The target is a bacterial GCN5-related N-acetyltransferase.

Target sequence: MIEIKEITAEETYPLRHKVMYPNHPFEYIKLPKDQEGTHFAVVKKAKNVTVVSLFFENDSAQFRKLATLESEQGQGHASKLLDFIITYAKKNNAKKLWCNARANKTSYYKKFGLEVSRPKIG

Starting nanobody, numbered sequentially along its chain: EVQLLESGGGLVQPGGSLRLSCAASGRDIEFFRMAWFRQAPGKERELVSEIRIPSTTNYADSVKGRFTISRDNSKNTLYLQMNSLKPEDTAVYYCNARGPGRGGKIDYWGQGTLVTVSS

All structures and effects on binding described here are computed predictions, not measurements.

## Mutant 1

For p.Asp28Gly + p.Lys105Ile, computed binding is weaker. In the starting binder, CDR1 Asp28 forms a salt bridge with target Lys91, while CDR3 Lys105 lies against target Glu36 and Thr38 and hydrogen-bonds to the Gly37 backbone. The mutant lacks both charged groups and cannot be placed reliably. The starting design remains the template, the best design so far.

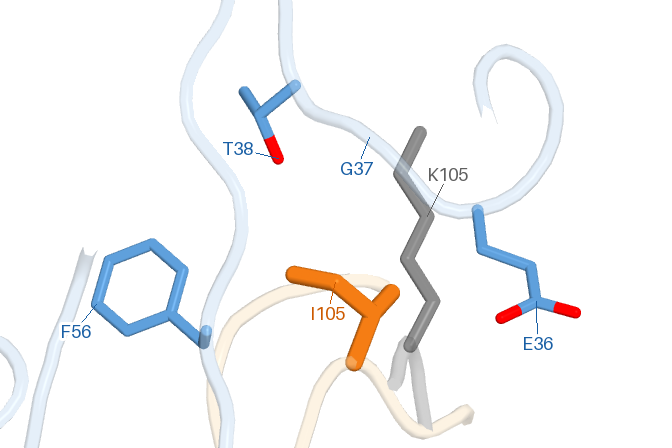
Binder p.Lys105Ile (old side chain gray, new orange) with target Glu36, Gly37 and Thr38 (blue). Here and below, any dashes link polar atoms that lie close in one sampled model; the text counts only contacts that most of the models share.

## Mutant 2

For p.Asp28Ala + p.Gly101Met, we expect binding on par with the template's. The Asp28 salt bridge and the hydrogen bonds from binder Arg27 and Lys105 disappear. In possible compensation, CDR3 Met101 rests against target Glu36, and binder Arg102 hydrogen-bonds to the target's Asn92 backbone. Neither substitution is kept.

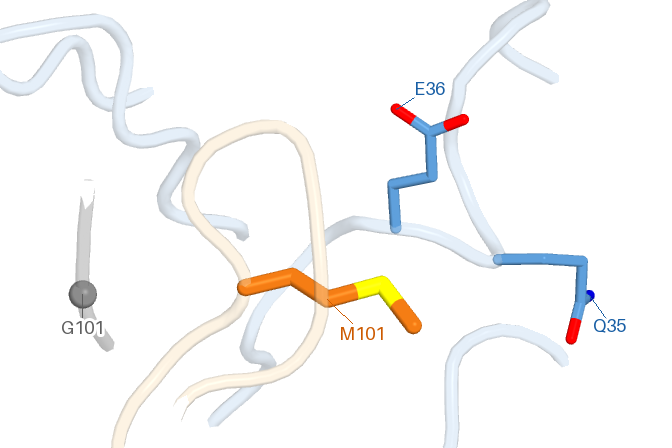
Binder p.Gly101Met with target Gln35 and Glu36, the old binder superimposed on the new pose.

## Mutant 3

Following p.Pro54Ala + p.Lys105Leu, the modelled complex shows impaired binding. The template's CDR2 Pro54 contacts target Lys5, and alanine may loosen that loop; leucine cannot supply the Lys105 hydrogen bond. No dependable pose emerges, and this pair alone cannot apportion the loss.

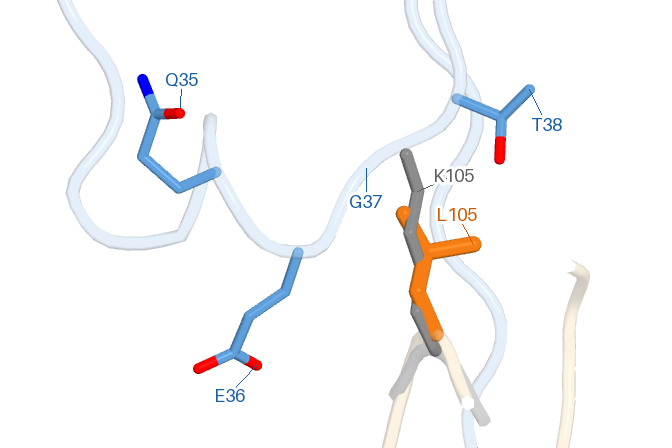
Binder p.Lys105Leu with target Glu36, Gly37 and Thr38.

## Mutant 4

With p.Arg33Asn + p.Pro100Val, predicted binding deteriorates sharply. Binder Arg33 only grazes target Glu6, whereas CDR3 Pro100 nestles among target Phe56, Tyr88 and Asn92. Proline rings fit well against aromatic faces, making this the likelier loss, although the mutant's placement is uncertain.

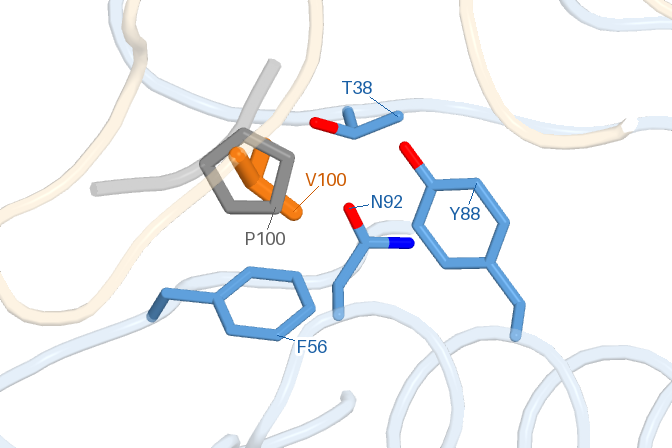
Binder p.Pro100Val with target Phe56, Tyr88 and Asn92.

## Mutant 5

Computed binding for p.Arg52Gln + p.Pro54Ile is much weaker. Neutral glutamine cannot reproduce the salt bridge from binder Arg52 to target Glu11, and isoleucine replaces the compact ring beside target Lys5. Either CDR2 change might explain why the model finds no clear binding mode.

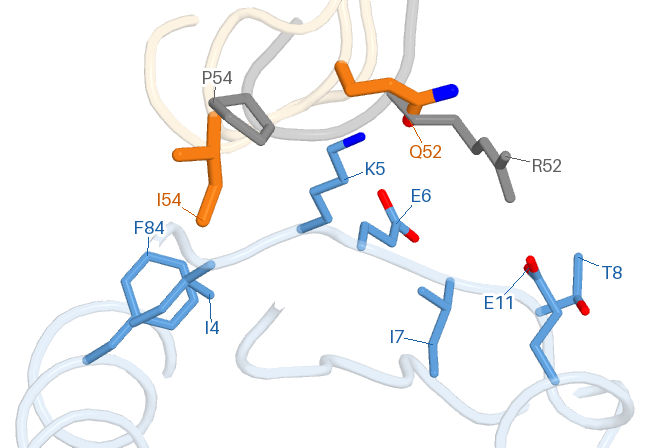
Binder p.Arg52Gln + p.Pro54Ile with target Lys5, Glu6 and Glu11.

## Mutant 6

For p.Phe31Tyr + p.Lys105Leu, we expect stronger binding than the template's. CDR1 Tyr31 keeps an aromatic ring against target Tyr88 and Lys91 but gives up Thr87. Binder Leu105 retains only the contact with target Glu36. These reduced contacts do not explain the gain, but leucine's acceptance here points to p.Pro54Ala as the liability in mutant 3. This design becomes the template.

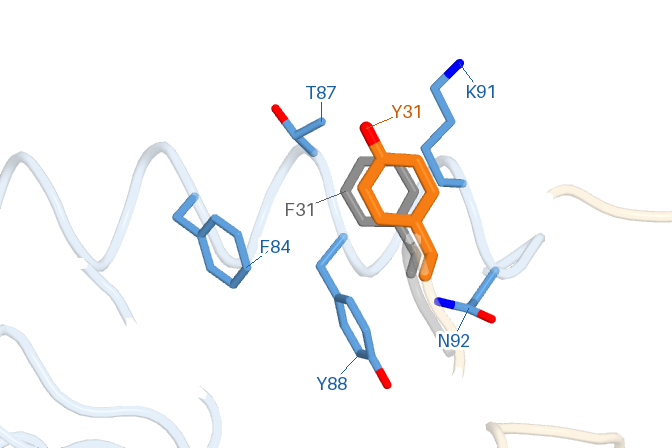
Binder p.Phe31Tyr with target Thr87, Tyr88 and Lys91.

## Mutant 7

Following p.Pro54Ala + p.Pro100Met, the complex shows severely impaired predicted binding. The binder loses the rings that meet target Lys5 and the Phe56–Tyr88 patch, and has no trustworthy pose. Because proline restricts the backbone, both loops may also lose their shape.

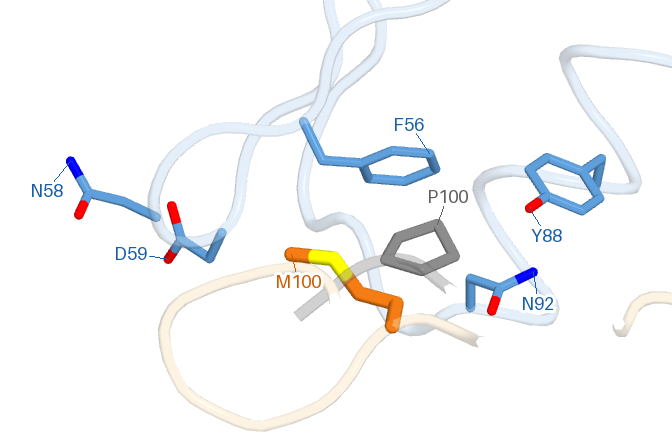
Binder p.Pro100Met with target Phe56, Tyr88 and Asn92.

## Mutant 8

With p.Thr56Glu + p.Pro100Phe, modelled binding falls far below the template's. Binder Thr56 only brushes target Lys5, so suspicion again falls on replacing Pro100. The new contacts are unresolved, but a large aromatic group apparently cannot stand in for proline beside target Phe56 and Tyr88.

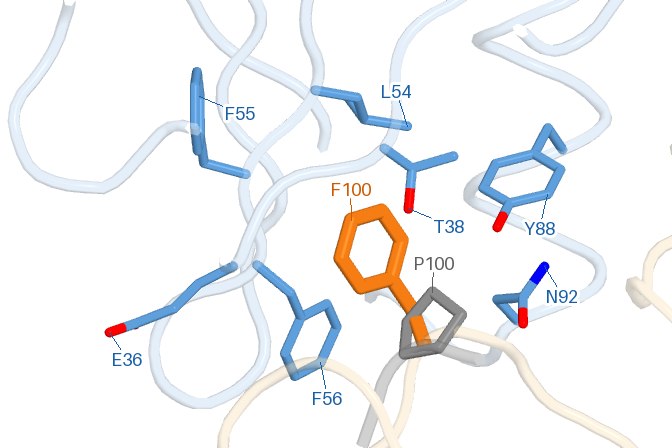
Binder p.Pro100Phe with target Phe56, Tyr88 and Asn92.

## Mutant 9

The computation for p.Arg52Asn + p.Pro100Met gives much weaker binding. In this template, binder Arg52 lies against target Glu6, which the shorter asparagine may not reach. Flexible methionine again replaces proline at the aromatic patch, and no convincing complex results.

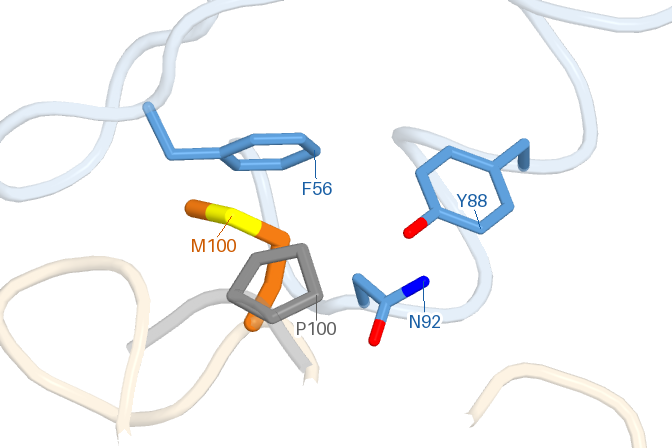
Binder p.Pro100Met, superimposed on the earlier pose, with target Phe56, Tyr88 and Asn92.

## Mutant 10

For p.Gly104Lys + p.Leu105Phe, we expect weaker binding than the template's. CDR3 Gly104 makes a backbone-to-backbone hydrogen bond with target Phe56; Lys104 loses it and merely skims target Glu36. Binder Phe105 reaches target Gly37 as well as Glu36, apparently too little to compensate. Glycine may allow the backbone geometry that the bond requires.

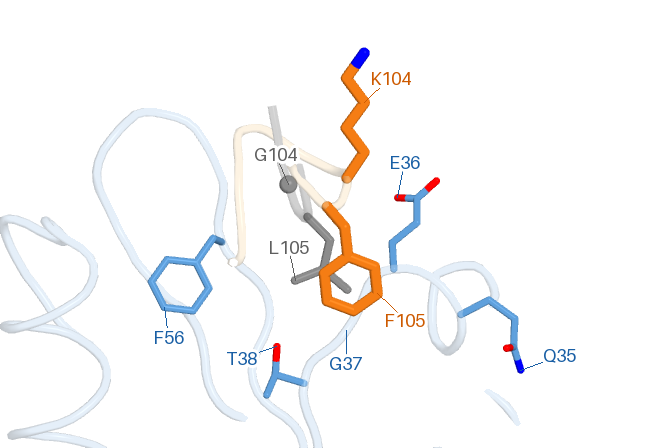
Binder p.Gly104Lys + p.Leu105Phe with target Glu36, Gly37 and Phe56.

## Mutant 11

Following p.Tyr31Ser + p.Gly101Tyr, predicted binding is essentially unchanged. Binder position 31 trades aromatic packing for a backbone hydrogen bond to target Tyr88, while position 101 still hardly meets target Phe56. Binder Glu30 gains a salt bridge with target Lys91, and Arg102 a contact with target Asn58, perhaps offsetting the missing ring. The template stays.

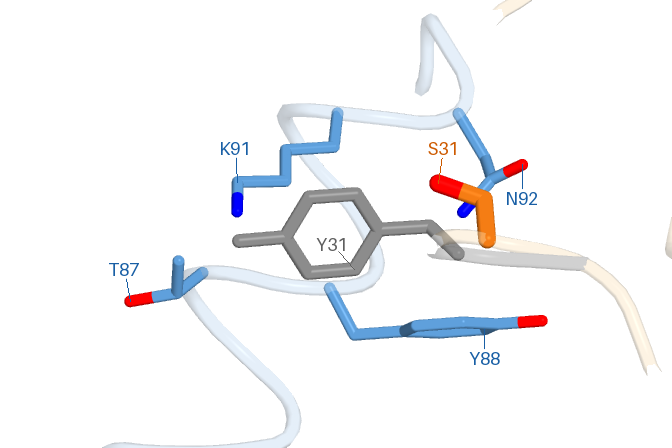
Binder p.Tyr31Ser with target Tyr88 and Lys91.

## Mutant 12

With p.Tyr31Ile + p.Arg33Asp, predicted binding deteriorates greatly. Isoleucine removes the ring beside target Tyr88 and Lys91, and aspartate brings negative charge near target Glu6. Since the previous mutant tolerates losing that ring, repulsion is a plausible cause, though no reliable pose confirms it.

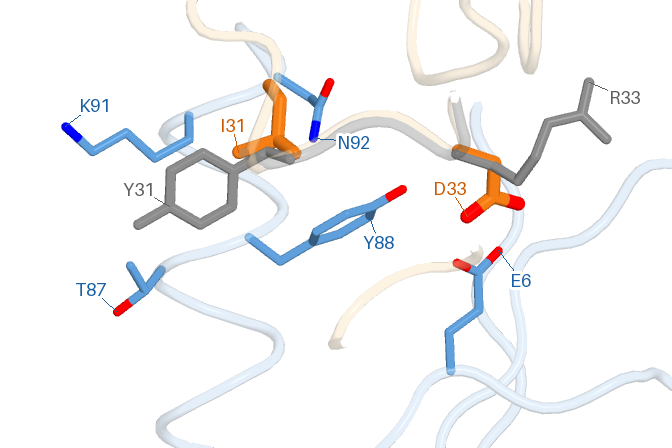
Binder p.Tyr31Ile + p.Arg33Asp, superimposed on the earlier pose, with target Glu6, Tyr88 and Lys91.

## Mutant 13

Computed binding for p.Arg27Asp + p.Leu105Asn is far weaker. CDR1 Arg27 rests against target Asn92 and hydrogen-bonds to it, a role that short, acidic aspartate is unlikely to fill. Asparagine also offers target Glu36 less nonpolar surface than leucine does. The mutant's own contacts remain uncertain.

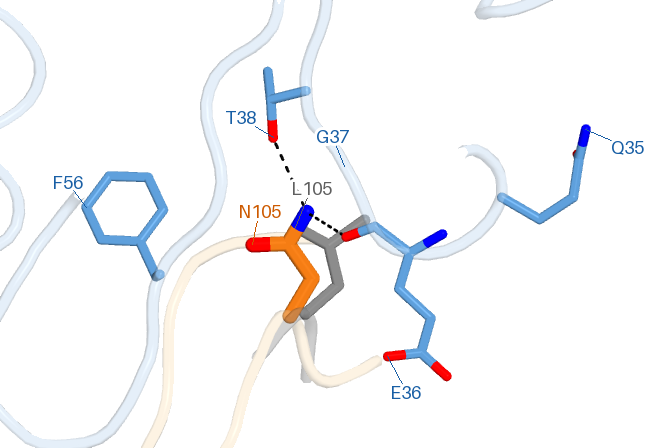
Binder p.Leu105Asn with target Glu36, Gly37 and Thr38.

## Mutant 14

For p.Phe32Thr + p.Gly101Ser, we expect binding comparable to the template's. Both binder positions stay peripheral, near target Asn92 and Phe56 respectively. Adjustments elsewhere, including a salt bridge from binder Arg52 to target Glu6, bring no clear net benefit, and the template is retained.

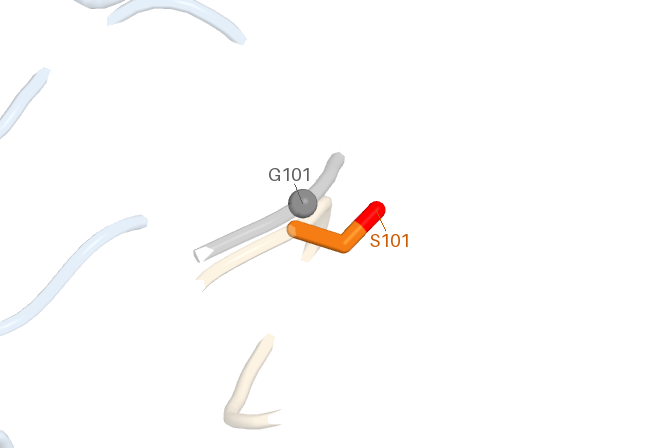
Binder p.Gly101Ser, with no target residue close enough to draw.

## Mutant 15

Following p.Arg52Lys + p.Pro54Asp, modelled binding is severely impaired. Lysine preserves the positive charge near target Glu6, but aspartate replaces the ring against target Lys5, and the binder finds no settled position. Losing proline's shape probably outweighs any attraction to Lys5.

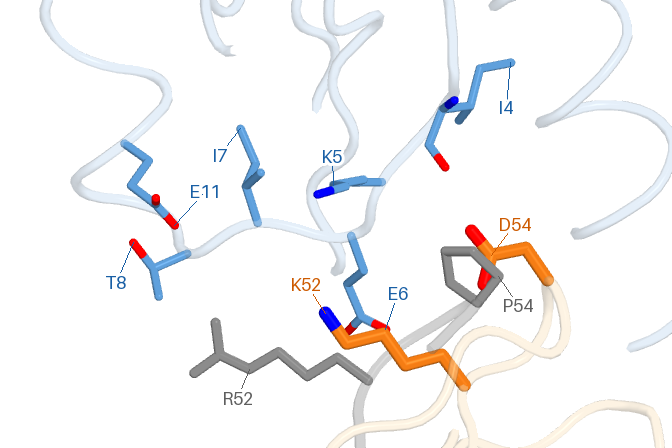
Binder p.Arg52Lys + p.Pro54Asp with target Lys5, Glu6 and Glu11.

## Mutant 16

With p.Phe32Tyr + p.Thr56Gln, predicted binding declines. Binder Tyr32 gains a hydrogen bond to target Asn92, while Gln56 only grazes target Lys5 and Glu6. The contacts do not account for the decline; an added hydrogen bond does not guarantee a gain.

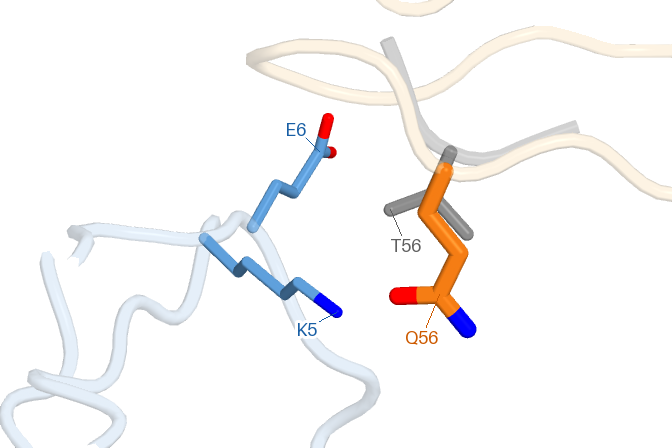
Binder p.Thr56Gln with target Lys5 and Glu6.

## Mutant 17

The computation for p.Phe32Ile + p.Ile53Val gives much tighter binding. Binder Ile32 remains marginal to target Asn92. CDR2 Val53, one carbon smaller than isoleucine, preserves the backbone hydrogen bonds to target Glu6 and the packing against Phe40 and Tyr88.

Elsewhere, binder Pro54 shifts from target Lys5 to Ile4, Tyr31 gains a backbone hydrogen bond to target Asn92, Arg102 meets target Asn58, and Arg52 eases away from target Glu6. The smaller side chains may let the binder seat better, although neither can be credited alone. Both enter the template.

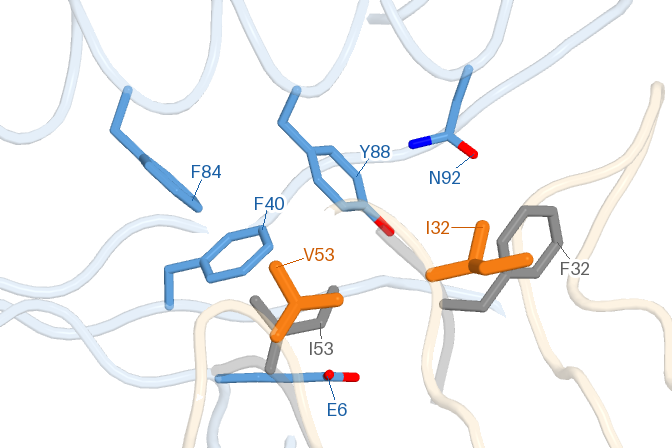
Binder p.Phe32Ile + p.Ile53Val with target Glu6, Phe40, Tyr88 and Asn92.

## Mutant 18

For p.Arg52Lys + p.Gly103Ser, we expect stronger binding than the template's. Binder position 52 keeps only a glancing contact with target Glu6, while CDR3 Ser103, now bearing a hydroxyl, hydrogen-bonds to target Glu57. Binder Arg102 adds a hydrogen bond to target Asn58, and Val53 reaches target Phe84. Firmer CDR3 anchoring may contribute, and lysine's acceptance further implicates p.Pro54Asp in mutant 15. Both substitutions are kept.

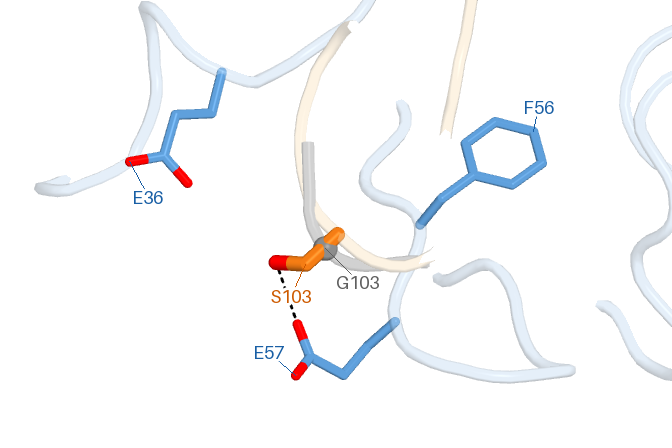
Binder p.Gly103Ser with target Glu36, Phe56 and Glu57.

## The resulting design

Mutant 18 is the best design overall, carrying p.Phe31Tyr + p.Phe32Ile + p.Arg52Lys + p.Ile53Val + p.Gly103Ser + p.Lys105Leu. Its interface is modelled with confidence, and its predicted binding far exceeds the starting design's.

Final sequence: EVQLLESGGGLVQPGGSLRLSCAASGRDIEYIRMAWFRQAPGKERELVSEIKVPSTTNYADSVKGRFTISRDNSKNTLYLQMNSLKPEDTAVYYCNARGPGRSGLIDYWGQGTLVTVSS

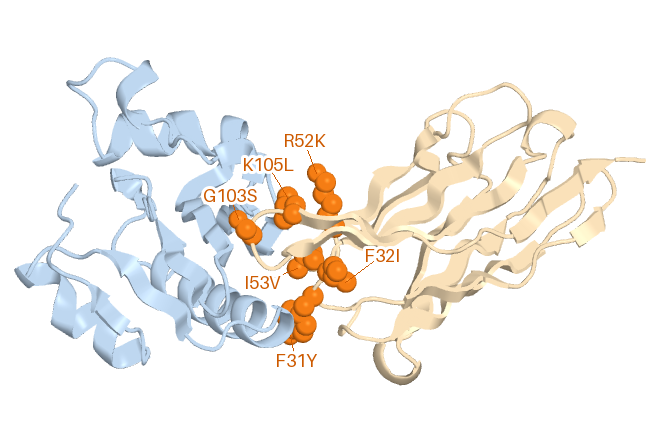
The final complex, with the target pale blue, the binder pale orange and the changed side chains as orange spheres.

## What this target wants

The predictions favor compact nonpolar side chains against the target's hydrophobic surface: binder Val53 on Phe40, Phe84 and Tyr88; Pro54 on Ile4 and Phe84; and Pro100 on Phe56 and Tyr88. Binder Tyr31 adds aromatic packing along the Thr87–Lys91 helix, and Leu105 covers target Glu36.

Polar links secure this core. The binder's Val53 backbone pairs with target Glu6, Arg27 with Asn92, Asp28 with Lys91, Arg102 with Asn58, and Ser103 with Glu57.

The predictions disfavor replacing binder Pro54 or Pro100 and, more tentatively, Arg27, Arg33 or Gly104. Extra bulk at binder positions 32 and 101 shows no benefit. Because every mutant combines two substitutions, these preferences for individual positions remain inferences.